Nanobody design review for a bacterial RNA ligase domain-containing protein

The nanobody covers an exposed strand edge of a bacterial RNA ligase domain-containing protein, along with neighbouring loops and helices. All structures and binding effects described here are computed, and none has been measured in the laboratory.

Target sequence: MTYHKIQTMFKRDKEDAMIIGDWTDPVFKYLQNNLWKCTEKINGTNIRIEITPTPPSIPDLPCKVKFDGRTDNANLPARLVNWMISHFLYPQMLIDLAEKFPDGVTLYGEGCGAGISKGGGNYGPDQTFILFDVRVGDWWLQREAVNNVAETLGLRHVQVVGDFTLHEAIELVKKGFQSEFGDFFAEGLVAEPVVPMFNRKGERIITKIKTRDFKNVVTSK

Starting nanobody: QVQLQESGGGLVQPGGSLRLSCAASGRTSGIIEDSWFRQAPGKEREFVAVARFNDDRTFYADSVQGRFTVSRDDAKNTVYLQMNSLKPEDTAVYYCAIILQVSKHYFEMYWGQGTQVTVSS

Predicted structure:
């Protein structure tokens, strides 16, 4: 149910400098030459929308919807919650979701916009939700399926920037790149292997890197 | 728990009027939205109207706009659907539904049992 915390690619020293070449997880080092599907990292707050549908033919059973942050019972901005109520708690939306996902679905996205984080106004003056992952039971949908869910539900979704090796992704973020969401440089990238891979605990292999990580760097020996 | 009971359905001639009621009982504090749906035999359930309590907005399906009106009696925990200028294509079972805010970020949707509306000459 909770979204796994995404580790950054490199460790930091005691001066909070990113240590280029000191991989946070050995799996990133092992897979650095594989292709990773990279999406734009949104600067905002992690949001979960948990939907446990009740079929309309069973009138006394509730259709359950919960909005949460990265952790259970996180405090969410009031304007963002109001936006989510207006857009997700629309009755036809809930009926459509119940038909598509009869056993339930969790939508993961970034709450963003003015007032959510520093620079959040770059994504727009209103607070909104941008989808980046979908979970059905124990299954994470792949990127194209996530994008299809977003399009079907009229939701904005993260854009694929490209398929890169980790070195290529690092260089792109270091130089900076135009956001798909406006006239500003993107926060960074989130990367997952093009071929889905899991660690021994069954957790997805996924990492991130931000433009501001390069403000203070050292190189591993 | 919230329980919903629709009433007011029946047989009516084209051009006639009916008023449906949806009475809520049980834990009714925290209702943020009341809505009406309908389902004709062999068809999917479709949206008819919604009243939102947090901003006093109402929305109607295009097929009923101008003919149907949602209203609320807070003292009775009852929502009404006034249906005017009824047409044979309005024939359906009408269901009310609510969205209940159970806690800060947790919401439940409840359905009523339905009431039959038949529009025929």

Numbering runs sequentially along each chain and follows no antibody scheme. The nanobody's CDR3 lies along the strand, where His105, Phe107 and Met109 form backbone hydrogen bonds with target Phe67, Val65 and Cys63, respectively. Each variant is made from the best design so far, the incumbent, and compared with it. All mutations are in the nanobody.

F107K replaces a ring resting against target Phe67, Ile85 and Leu89. The result is a large predicted loss. No reliable binding mode emerges, probably because a charged lysine is costly to bury in this hydrophobic patch.

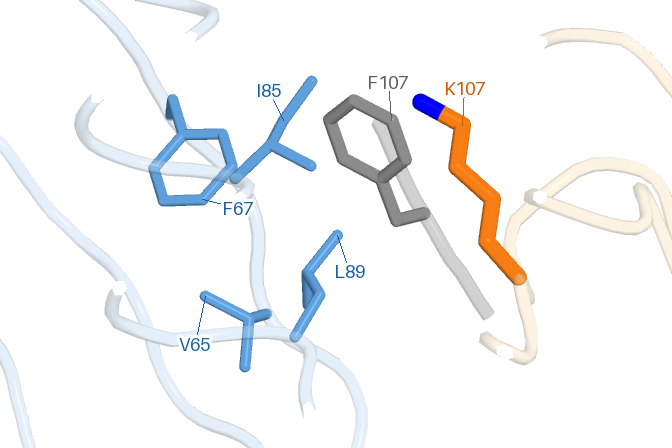
F107K, with the old side chain in gray, the new one in orange, and target Val65, Phe67, Ile85 and Leu89 in blue. These views use one predicted model apiece and draw its polar contacts as dashes; the text goes by what most predictions agree on, which may be fewer bonds.

R52S/E108P changes a CDR2 arginine that hydrogen-bonds to the backbone of target Ser86 and a CDR3 glutamate touching target Pro62. The pair is expected to reduce affinity sharply. The nanobody's placement becomes uncertain. Serine may be too short for the hydrogen bond, and proline may distort the paired strand.

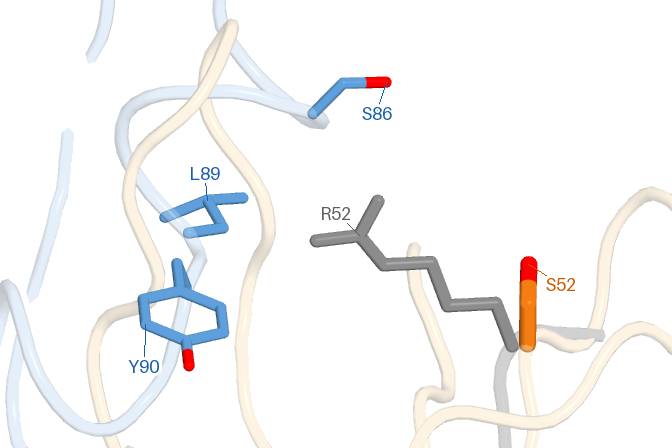
R52S, overlaid on the incumbent's pose, near target Ser86, Leu89 and Tyr90.

E108R/Y110L alters two CDR3 residues that lean on target Pro62. It is predicted to weaken binding greatly. With no dependable complex to inspect, either the charge reversal or the missing ring could be responsible.

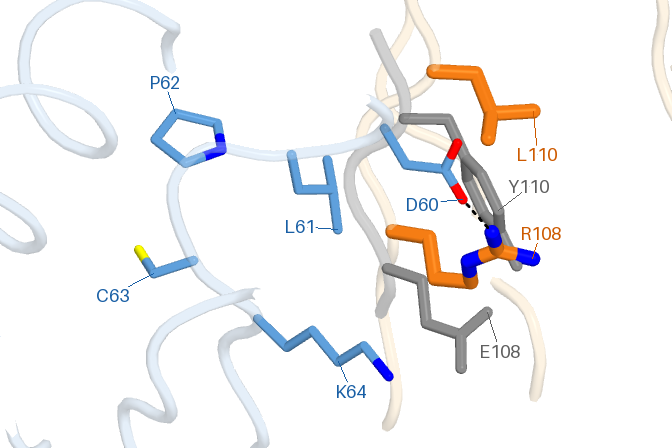
E108R/Y110L beside target residues Asp60 through Lys64.

Y106E/F107L/Y110F changes three CDR3 rings: Tyr106 lies over target Lys64, Val65 and Lys66, Phe107 fills the hydrophobic patch, and Tyr110 meets target Pro62. A large predicted loss follows, and the binding geometry is unresolved. Any attraction between the glutamate and the target lysines apparently fails to make up for lost aromatic packing.

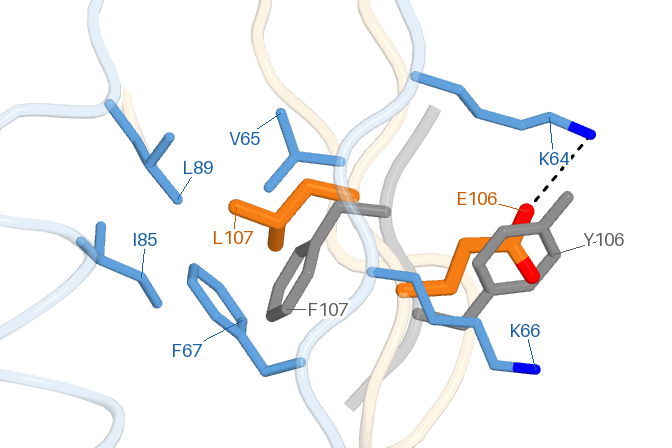
Y106E/F107L with target Lys64, Lys66, Phe67, Ile85 and Leu89.

Y106G/M109L removes the ring over those lysines and replaces a methionine touching target Cys63, Pro91 and Leu94. This variant is expected to reduce affinity. It has no trustworthy pose. Glycine may loosen the strand, but its effect cannot be separated from that of leucine.

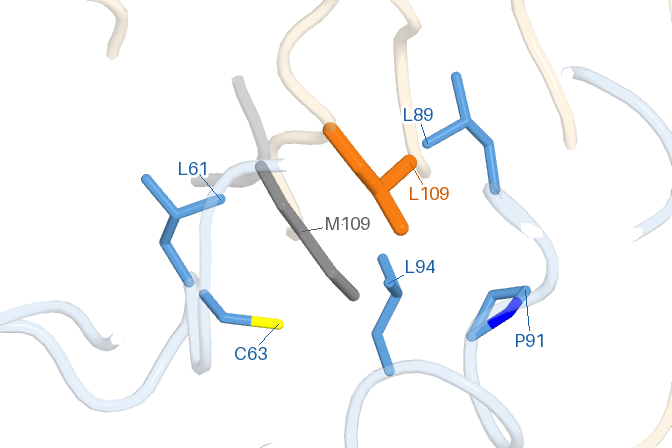
M109L among target Leu61, Cys63, Leu89, Pro91 and Leu94.

Y106R/F107K exchanges the rings on the target lysines and the hydrophobic patch for basic side chains. The predicted loss is large, with no well-defined complex. F107K does similar damage alone, so little can be learned about the arginine.

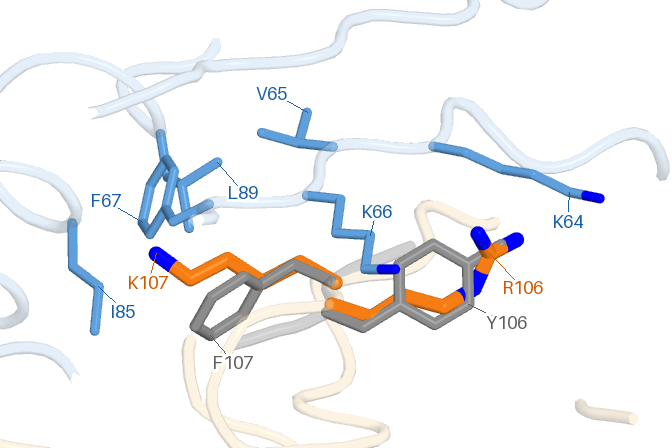
Y106R/F107K, overlaid on the incumbent's pose, near target Lys64, Lys66, Phe67 and Leu89.

I99V/F107S shortens two CDR3 side chains that both contact target Leu89. It is predicted to weaken binding severely. The new contacts cannot be established, but serine would probably leave much of the hydrophobic patch uncovered.

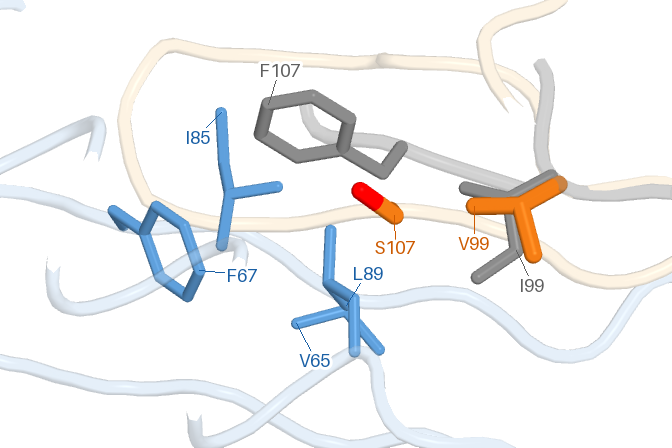
I99V/F107S, overlaid on the incumbent's pose, with target Val65, Phe67, Ile85 and Leu89.

I32P/Y110G changes a CDR1 isoleucine that grazes target Ile85 and Leu89, plus the tyrosine on target Pro62. The outcome is a large predicted loss, and the placement is unreliable. Proline could reshape CDR1, while glycine gives up packing and adds flexibility.

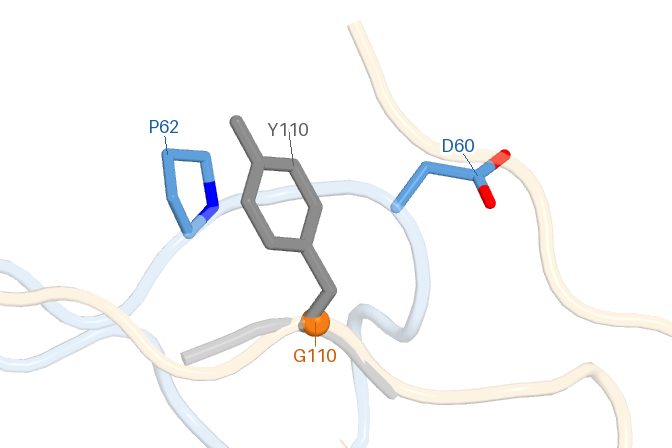
Y110G, overlaid on the incumbent's pose, beside target Asp60 and Pro62.

H105Y enlarges a CDR3 ring nestled among target Phe67, Leu76 and Val81. It brings a predicted gain and replaces the starting design as the incumbent. Tyrosine keeps those contacts and the strand pairing, and adds a hydrogen bond to the backbone of target Leu76. Its longer, hydroxyl-tipped ring likely suits a nonpolar site bordered by polar backbone. Nanobody Gln113 also gains contact with target Pro59.

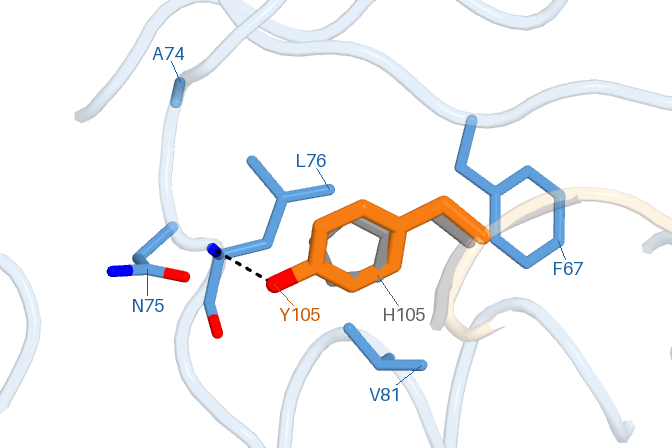
H105Y with target Phe67, Ala74, Asn75, Leu76 and Val81.

F107W/Y110S enlarges the ring in the hydrophobic patch and trims the tyrosine that now touches target Asp60 and Pro62. Together they are expected to reduce affinity. Tryptophan retains the patch contacts and adds packing against target Val65, whereas serine makes no lasting contact. Lost loop packing is a plausible cause, although tryptophan's bulk may contribute.

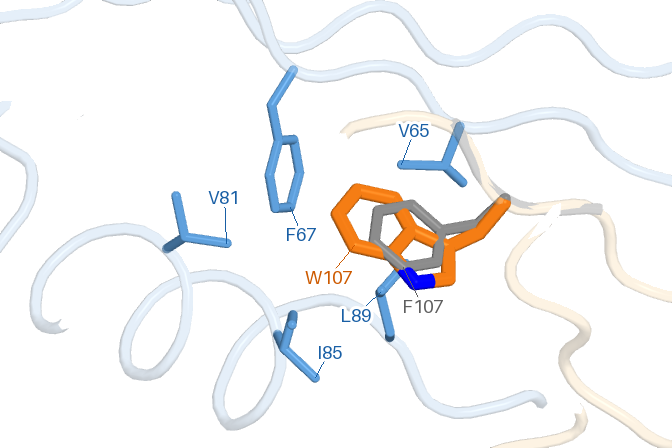
F107W among target Val65, Phe67, Val81, Ile85 and Leu89.

D55S/M109L changes a CDR2 aspartate with no stable target partner and the methionine lying against target Pro91 and Leu94. The variant is predicted to strengthen binding, and both mutations join H105Y in the incumbent. Leucine preserves the backbone bond to target Cys63 and fits against target Pro62, Cys63, Pro91 and Ile95, while serine stays unengaged. Nanobody Ala97 now reaches target Pro91, nanobody Glu108 and Tyr110 shift from target Pro62 to Leu61, and nanobody Glu44 no longer sits near the like charge of target Glu99. Leucine's fit is the likelier cause, though it is not isolated. This also casts suspicion on glycine in Y106G/M109L.

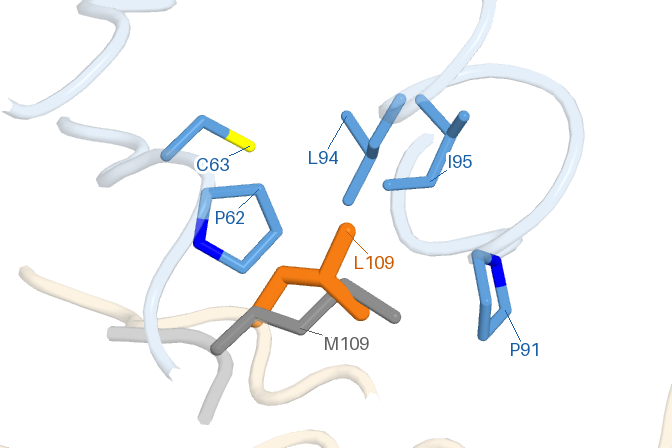
M109L with target Pro62, Cys63, Pro91, Leu94 and Ile95.

F107Y/E108T/L109T changes the ring in the patch, the glutamate on target Leu61 and the new leucine between target Cys63 and Pro91. It produces a large predicted loss. Tyrosine holds most of the ring's contacts, and nanobody Thr108 hydrogen-bonds to the backbone of target Cys63. Nanobody Thr109, however, loses the strand pairing and touches only target Pro62, while nanobody Ala97 and Ile99 let go of target Pro91. A small polar residue at position 109 seems the main liability.

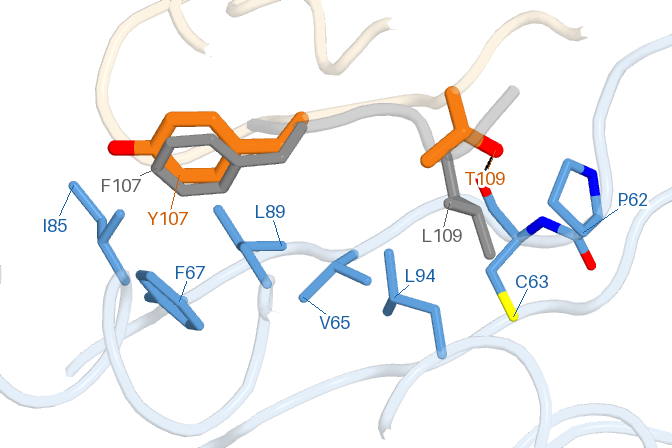
F107Y/L109T near target Pro62, Cys63, Phe67, Ile85 and Leu89.

L109P alters only that leucine, which contacts target Pro62, Cys63, Pro91 and Ile95. The mutation is predicted to weaken binding. Proline touches target Cys63 and Leu94 but has no amide hydrogen, and the backbone bond disappears. This and the reduced packing probably outweigh a new salt bridge between nanobody Glu108 and target Lys64.

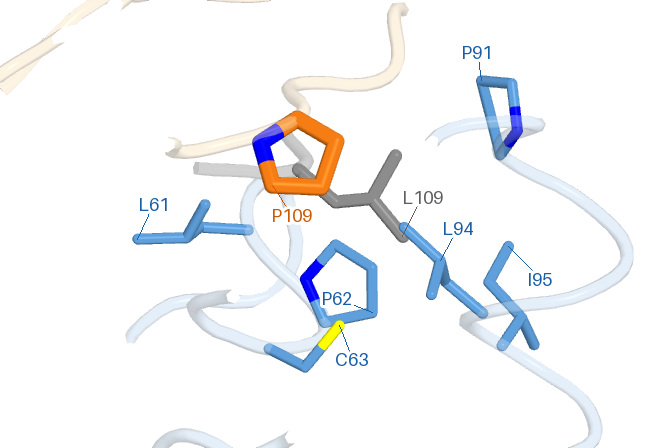
L109P among target Leu61, Pro62, Cys63, Pro91, Leu94 and Ile95.

K104R swaps a CDR3 lysine that hydrogen-bonds to target Asn75. Predicted affinity is essentially unchanged, so the incumbent keeps lysine. Arginine bonds to the same partner, suggesting that either long donor serves.

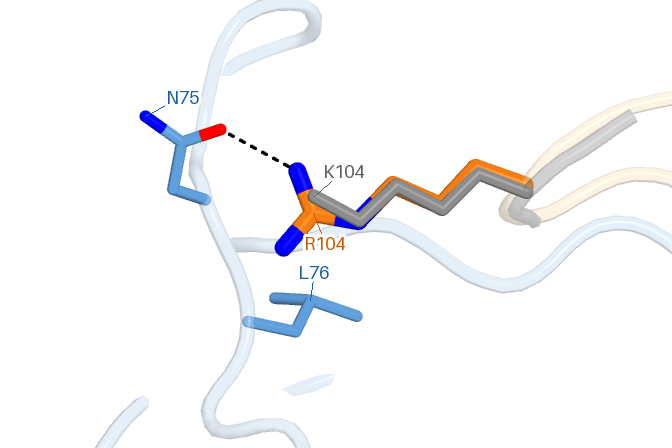
K104R beside target Asn75 and Leu76.

E33V/N54F/F107Y changes a CDR1 glutamate that brushes target Leu89 and Pro91, a CDR2 asparagine without persistent contacts, and the ring on target Val65, Phe67, Ile85 and Leu89. The combination is expected to enhance affinity and becomes the incumbent. Nanobody Phe54 settles on target Ile85 and Ser86, the tyrosine keeps the patch and its backbone bond, and the valine has no regular partner. Nanobody Ile32, Ser35 and Phe37 gain packing with target Leu89, Pro91 and Ile95, respectively. Wider nonpolar coverage may explain the predicted gain, but no single mutation can be credited.

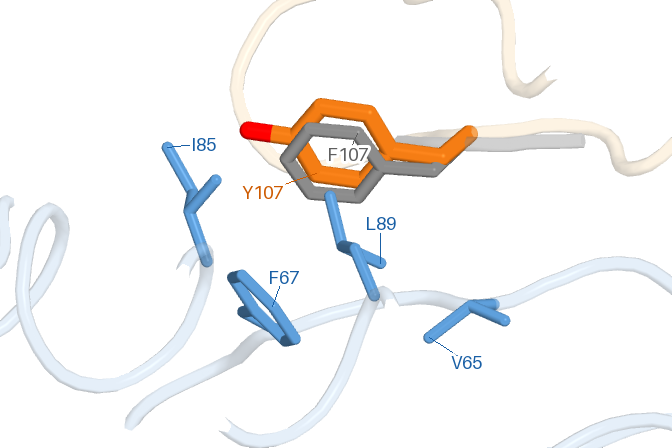
F107Y with target Val65, Phe67, Ile85 and Leu89.

The best design overall carries E33V/N54F/D55S/H105Y/F107Y/M109L. It shows a large predicted gain over the start, and its interface is modelled with confidence.

Final nanobody: QVQLQESGGGLVQPGGSLRLSCAASGRTSGIIVDSWFRQAPGKEREFVAVARFFSDRTFYADSVQGRFTVSRDDAKNTVYLQMNSLKPEDTAVYYCAIILQVSKYYYELYWGQGTQVTVSS

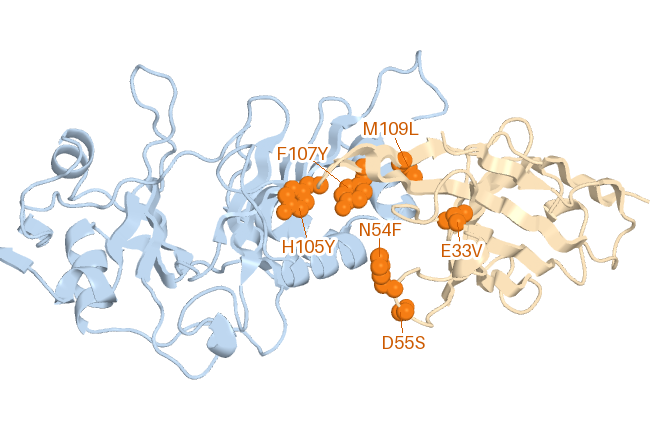
The whole final complex, with the target in pale blue, the nanobody in pale orange and the mutated side chains as orange spheres.

The predictions favor a CDR3 whose positions 105, 107 and 109 pair through their backbone with the target strand while their side chains cover the adjacent hydrophobic surface. Tyrosine suits position 105, where it reaches the backbone of target Leu76. Position 107 calls for an aromatic ring, phenylalanine or tyrosine, against target Phe67, Ile85 and Leu89, and position 109 for a nonpolar side chain such as leucine against target Pro91 and Ile95. Either lysine or arginine serves at 104.

On weaker evidence from combined mutations, the predictions also favor keeping nanobody Arg52, Tyr106 and Tyr110 and placing a ring at position 54 over target Ile85. They disfavor charged or small polar residues at 107 and 109, and proline or glycine along the pairing stretch of CDR3.